User: What chemical problem does this site on ribonuclease H from Coemansia guatemalensis pose for a 65-residue minibinder?

Target: MTIIYVDGSCVNVGTPNAVTAVGVYFGEGDRRNYSGKITGSIRDSNLAELEAVRRALIQLELDKPCDPNHLVIIRTDSQYAIDVVDKFSKAGARCPTSCCGVEYEIANDIVMRVRNLRCQVTLEKVRTNGGNTDHSMAHNLAIAAARA

Starting binder: QISSLAILSIVGIVKRVSGELSDEELRRFYRMLKEALDNESFKEFKKELSEALAELERIIKEREQ

Modelled complex:
Amino acid sequence: MTIIYVDGSCVNVGTPNAVTAVGVYFGEGDRRNYSGKITGSIRDSNLAELEAVRRALIQLELDKPCDPNHLVIIRTDSQYAIDVVDKFSKAGARCPTSCCGVEYEIANDIVMRVRNLRCQVTLEKVRTNGGNTDHSMAHNLAIAAARA
Amino acid sequence: QISSLAILSIVGIVKRVSGELSDEELRRFYRMLKEALDNESFKEFKKELSEALAELERIIKEREQ
């Protein structure tokens, strides 16, 4: 079983200096951990959270699980990202009526990557009751990238 | 209570490596895909779900001999 914590963050929201970034945390010392700014025009924290899910799949592919019994759990604190991924998973590549072009591009890529994996993948909400130490690591990676 | 992302990943697994599934995995995946096939929200995947279910059924019957 593999558990991946993701965070998308935006610093300086509503200013010309707004920066979005992604943190992906597989565990201490894991080479698939990621800290990076989001390039392009994404200045929306919701889209940053969705991008973080896509990045988790990209990083997972660096060491592809090939066991059908292997479960990958991606954990996010973003209900927005969960809802968008659910909509696109159920509709295939079809764009929902309220989507934007960037949301469609990210969500469609998530769905296509999952279709091509050889392991089970699920996306779930971070549990606040167990503390947030591992999710805090993903958050710290995103913030470090945004401030770099 | 079936994750839509899990259903997509299972369809992918069945298409690529169904012969590597244990008997327990075959039965579990069959039940999950059957439930998704009966769900209106997955209507756009009906053909893919039916194909995956047929593949699982074929392997289950083969192993029961």

Reply: It mixes greasy side chains, charged groups and an exposed strand edge, so a binder must cover nonpolar surface while satisfying polar atoms. The starting binder lays its first helix across the target's Val85, Val111, Val114 and Val121, with Lys90 and Arg115 alongside. Every structure here, and every gain, loss or tie, is computed rather than measured.

User: What happens with the binder edits alanine 6 to tyrosine, isoleucine 13 to lysine and phenylalanine 42 to glutamate?

Reply: Predicted affinity falls sharply, and no reliable pose emerges. Ile13 originally packs against the target's Pro68 and Arg118 through Gln120, and Phe42 against its Lys90. Charging these nonpolar positions may be costly, as may enlarging Ala6 beside the target's Val121.

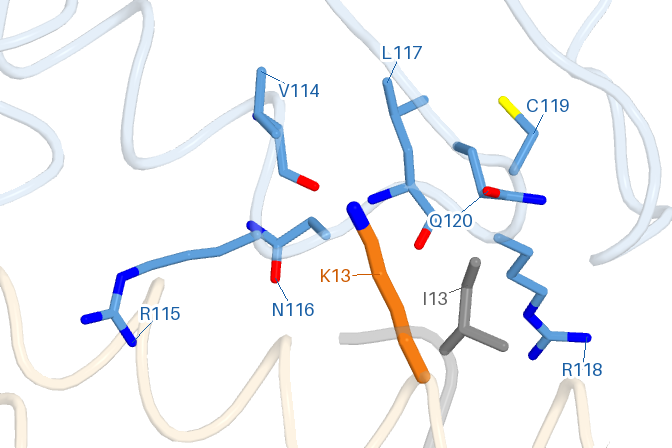
Isoleucine 13 to lysine, overlaid on the starting pose near the target's Arg118 and Gln120, with the old side chain gray, the new orange and target residues blue. In every panel, a dashed line is a polar contact in that particular model; the text follows the consensus of the predictions, so the two can differ.

User: What about arginine 28 to tyrosine alone?

Reply: It is predicted to be strongly deleterious, leaving the binding mode uncertain. Arg28, on the second helix, only grazes the target's Asn69 and Gln120, so its contacts don't explain the loss.

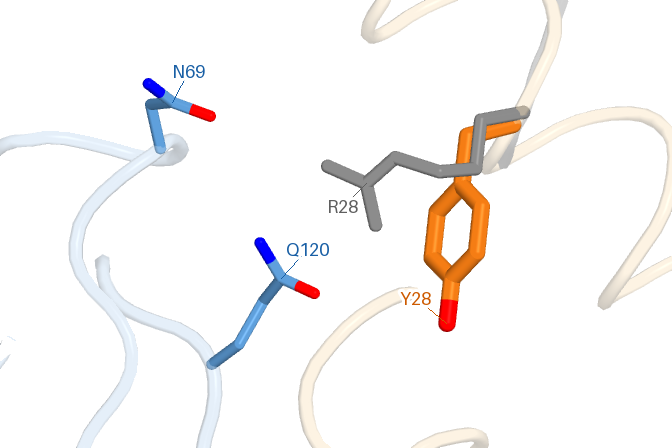
Arginine 28 to tyrosine, overlaid on the starting pose near the target's Asn69 and Gln120.

User: Serine 9 to methionine, isoleucine 13 to leucine and arginine 16 to tyrosine?

Reply: The variant badly underperforms in silico, without a dependable pose. In the first helix, Ser9 hydrogen-bonds to the target's Val121 backbone and Arg16 to its Asn116. Methionine lacks serine's hydroxyl, though any of these edits could be responsible.

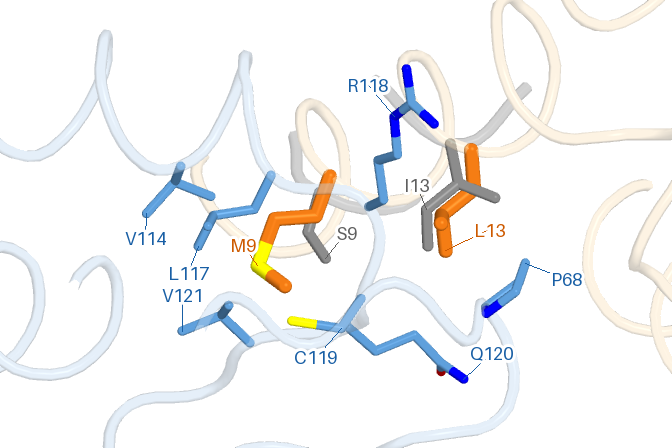
Isoleucine 13 to leucine and serine 9 to methionine, overlaid on the starting pose near the target's Gln120 and Val121.

User: Alanine 6 to methionine, serine 9 to histidine and isoleucine 10 to serine?

Reply: Predicted affinity falls steeply, and placement is uncertain. Ala6 and Ser9 both hydrogen-bond to the target's Val121 backbone in the starting design, so larger residues may crowd that strand.

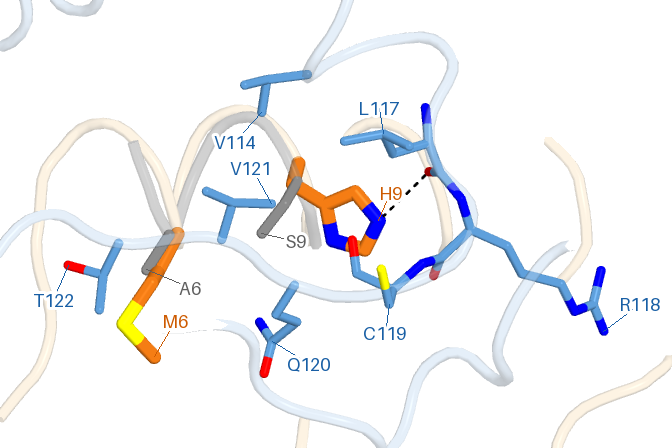
Serine 9 to histidine and alanine 6 to methionine near the target's Val121 and Thr122.

User: Serine 4 to phenylalanine, arginine 28 to tyrosine and phenylalanine 42 to methionine?

Reply: This is predicted to be highly deleterious, with no settled pose. Phenylalanine cannot reproduce Ser4's hydrogen bond to the target's Asp86, but Tyr28 alone already produces a large loss.

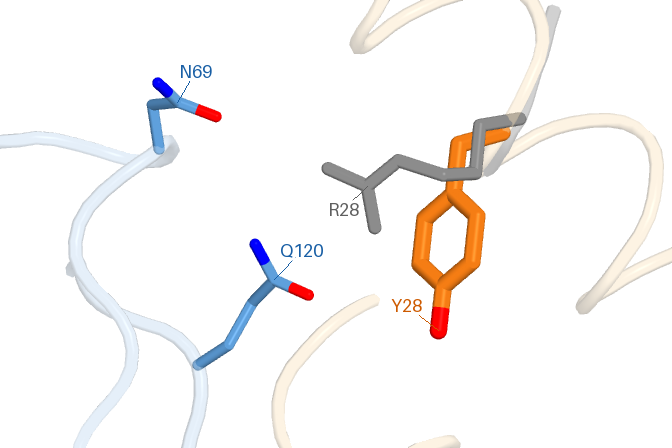
Arginine 28 to tyrosine, overlaid on the starting pose beside the target's Asn69 and Gln120.

User: Arginine 16 to leucine, leucine 21 to phenylalanine and glutamate 25 to alanine?

Reply: The trial underperforms heavily in silico and yields no trustworthy complex. Removing Glu25's charge near the target's Asp67 might relieve repulsion, but leucine cannot make Arg16's side-chain hydrogen bonds, and phenylalanine adds bulk at the target's Pro68.

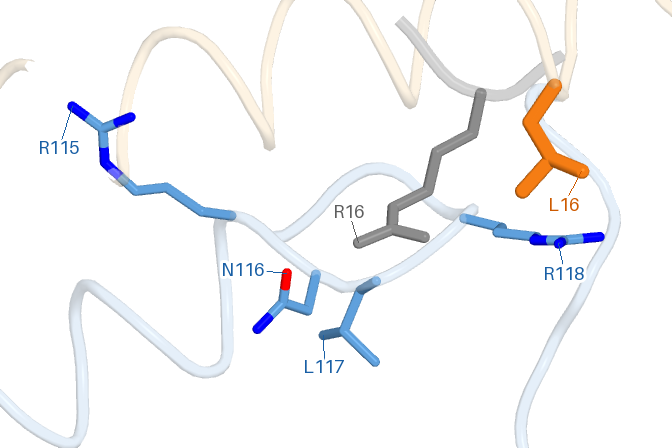
Arginine 16 to leucine, overlaid on the starting pose near the target's Arg115 and Asn116.

User: Isoleucine 10 to arginine?

Reply: Predicted affinity rises greatly, making this the current lead. Ile10 only brushes the target's Gln120, whereas Arg10 packs along it and hydrogen-bonds to both Gln120 and the Val121 backbone. A long hydrogen-bond donor seems to suit this polar edge. The binder's Val17 and Glu20 also gain contact with the target's Pro68, while Ser3, Leu5 and Ala6 lose contacts with the strand.

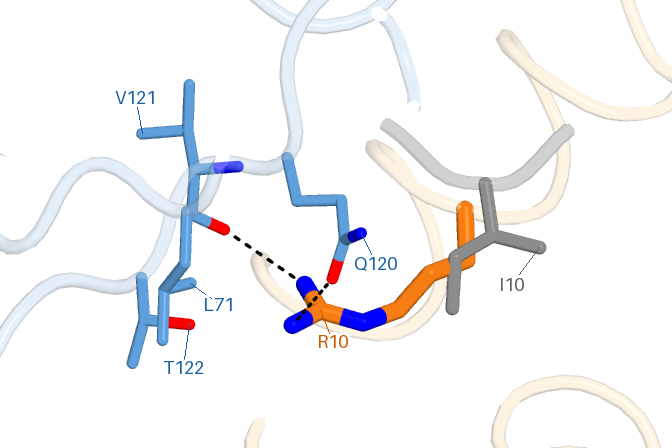
Isoleucine 10 to arginine near the target's Gln120 and Val121.

User: From there, arginine 10 to lysine, leucine 21 to aspartate and glutamate 48 to phenylalanine?

Reply: Predicted affinity falls far below the current lead, with no credible pose. Lysine keeps the charge but lacks arginine's broad hydrogen-bonding head. The edits also remove Leu21, which packs on the target's Pro68, and Glu48's salt bridge to its Arg115, so the cause is unresolved.

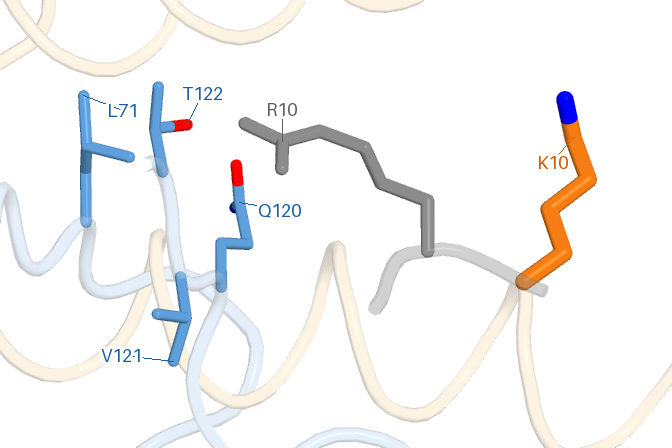
Arginine 10 to lysine, overlaid on the lead's pose near the target's Gln120 and Val121.

User: Arginine 10 to threonine?

Reply: It underperforms in silico. Thr10 still hydrogen-bonds to the target's Gln120, but loses the packing there and the bond to Val121. The binder's Glu25 also loses its bond to Gln120. Arginine's reach probably matters beyond simple polarity.

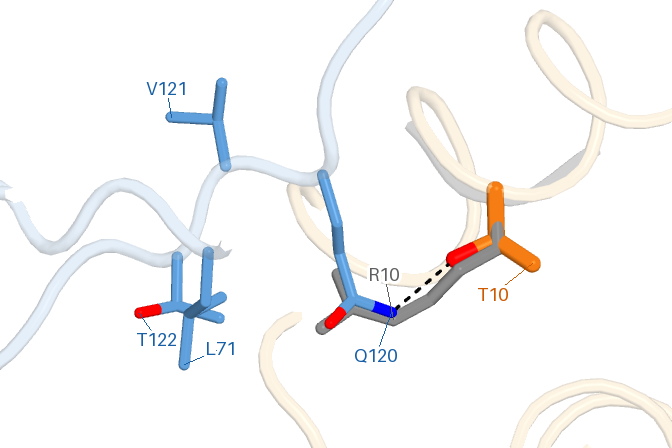
Arginine 10 to threonine near the target's Gln120 and Val121.

User: Serine 41 to aspartate?

Reply: The edit is predicted to be neutral and is not kept. This loop position goes from skimming the target's Lys90 to forming a salt bridge with it. Perhaps the pairing only repays the cost of displacing water.

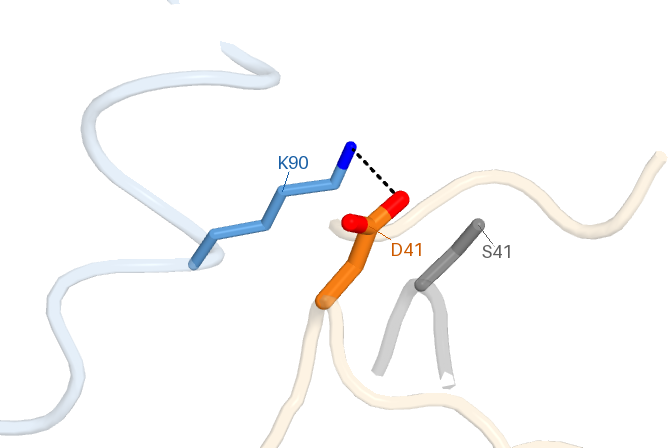
Serine 41 to aspartate beside the target's Lys90.

User: Leucine 8 to serine, arginine 10 to serine and glycine 12 to methionine?

Reply: Together they are predicted to be severely deleterious, and the pose becomes unreliable. Leu8 lies against the target's Ser89, Val111 and Arg115. Shrinking both it and Arg10 plausibly strips packing from the first helix.

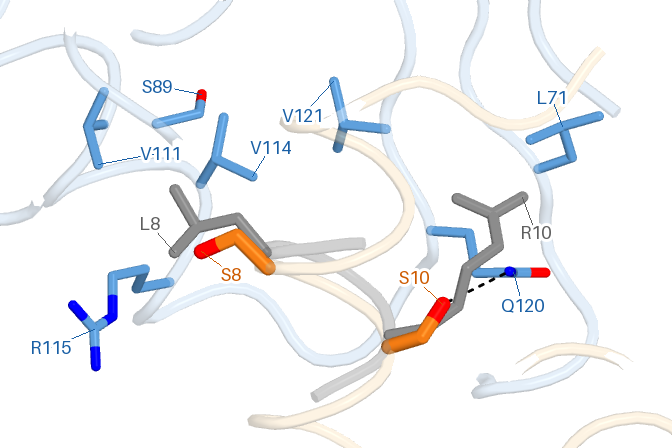
Arginine 10 and leucine 8, each to serine, near the target's Val111, Arg115 and Gln120.

User: Glutamate 25 to glutamine?

Reply: Predicted affinity is essentially unchanged, so the current lead stays. Either side chain packs on the target's Asn69 and hydrogen-bonds to its Gln120, suggesting the charge is dispensable.

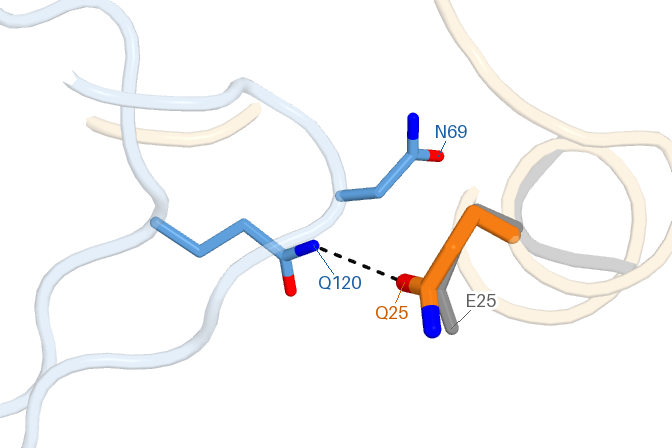
Glutamate 25 to glutamine near the target's Asn69 and Gln120.

User: Serine 9 to asparagine, leucine 21 to arginine and phenylalanine 29 to proline?

Reply: Predicted affinity falls drastically, with no convincing placement. Proline removes the ring resting on the target's Gln120 and may disrupt the second helix. The other edits alter residues touching its Val121 and Pro68 and could contribute.

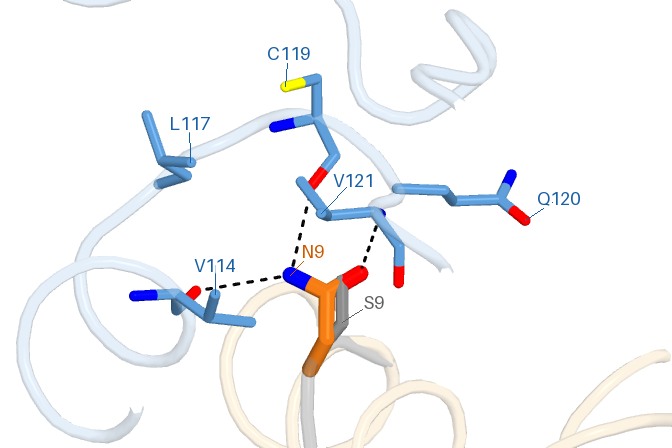
Serine 9 to asparagine near the target's Gln120 and Val121.

User: Leucine 8 to tyrosine, arginine 16 to lysine and phenylalanine 45 to methionine?

Reply: The combination outperforms in silico and becomes the current lead. Tyr8 preserves leucine's packing and adds a hydrogen bond to the target's Val111 backbone. Lys16 keeps the bond to the target's Arg115 backbone but drops Asn116 and Leu117, while Met45 keeps its Lys90 but leaves Ser89. Arg10 loses its bond to the target's Val121. Tyrosine may supply the gain, but no trial isolates it.

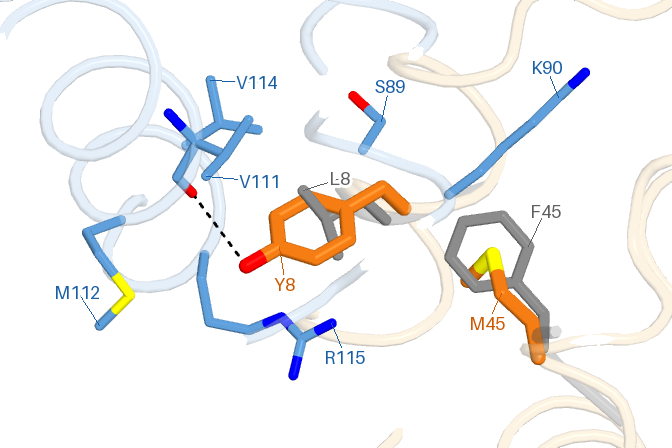
Leucine 8 to tyrosine and phenylalanine 45 to methionine near the target's Lys90, Val111 and Arg115.

User: Serine 4 to asparagine, serine 41 to tryptophan and phenylalanine 42 to tyrosine?

Reply: A large fall in predicted affinity follows, and the pose is doubtful. All these positions sit near the target's Lys90, where the combined bulk may not fit.

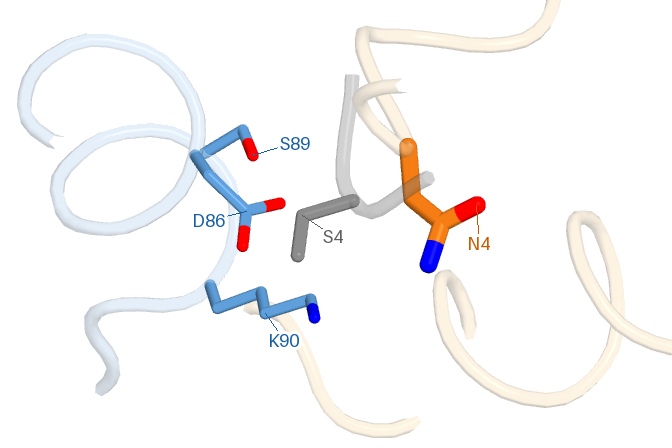
Serine 4 to asparagine near the target's Asp86 and Lys90.

User: Arginine 10 to serine, leucine 21 to tryptophan and serine 22 to histidine?

Reply: This underperforms by a wide margin in silico. Ser10 scarcely reaches the target's Gln120. In the binder's loop, Trp21 and His22 lose the contacts with the target's Pro68 and Asn69, as does Glu20. New contacts at binder positions 4 to 6 apparently cannot compensate.

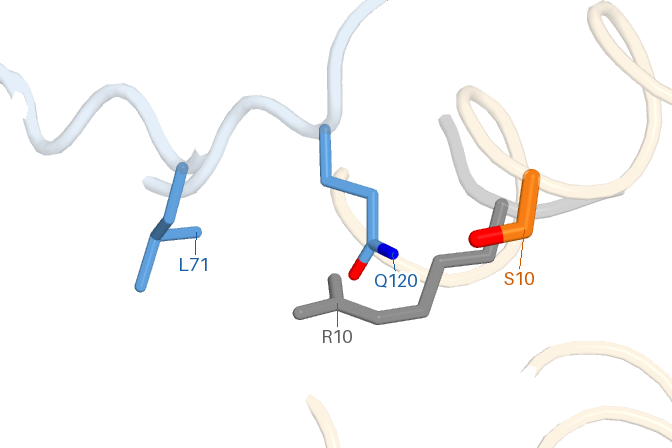
Arginine 10 to serine near the target's Leu71 and Gln120.

User: Serine 4 to alanine, glycine 12 to glutamine and glutamate 44 to aspartate?

Reply: The set is predicted to be beneficial and is kept. Ala4 retains packing on the target's Asp86 and Lys90 and adds a backbone hydrogen bond to Asp86. Gln12 packs on the target's Arg115, where glycine makes no steady contact, and Asp44 gives up a marginal touch. The binder's Ser41 gains a backbone bond to Lys90, Lys15's repulsion with Arg115 disappears, and Tyr8 loses its hydrogen bond. Alanine and glutamine may also steady the helix, but individual credit is unclear.

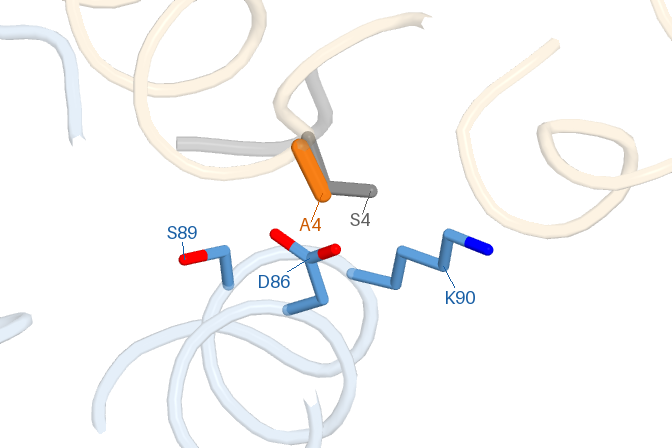
Serine 4 to alanine near the target's Asp86 and Lys90.

User: Which design is best overall?

Reply: That one, which carries Ala4, Tyr8, Arg10, Gln12, Lys16, Asp44 and Met45. It far outperforms the start in silico, with a confidently modelled interface.

Final binder: QISALAIYSRVQIVKKVSGELSDEELRRFYRMLKEALDNESFKDMKKELSEALAELERIIKEREQ

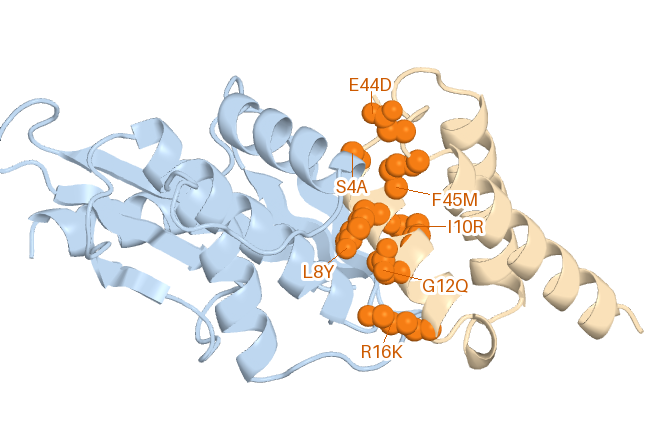
The final complex, with the target pale blue, the binder pale orange and changed side chains as orange spheres.

User: What does this target want from a binder?

Reply: The predictions favor a first helix with arginine at position 10, reaching the target's Gln120. That is the only gain traced to a single edit. The best design pairs it with small residues at 4, 6 and 9, nonpolar Leu5 and Ile13, and leucine or tyrosine at 8 against the target's Val111 and Arg115. Gln12 and Lys16 also meet that arginine.

Around the helix, the predictions favor keeping Leu21 and Ser22 at the target's Pro68 and Asn69, glutamate or glutamine at 25, and Phe42 and Met45 against its Lys90, where an added salt bridge brings no computed gain. They argue against threonine at 10 and tyrosine at 28. On weaker evidence from combined edits, they also disfavor bulk at 4, 6 and 9, serine at 8 or 10, charge at 13 or 21, and proline in the second helix.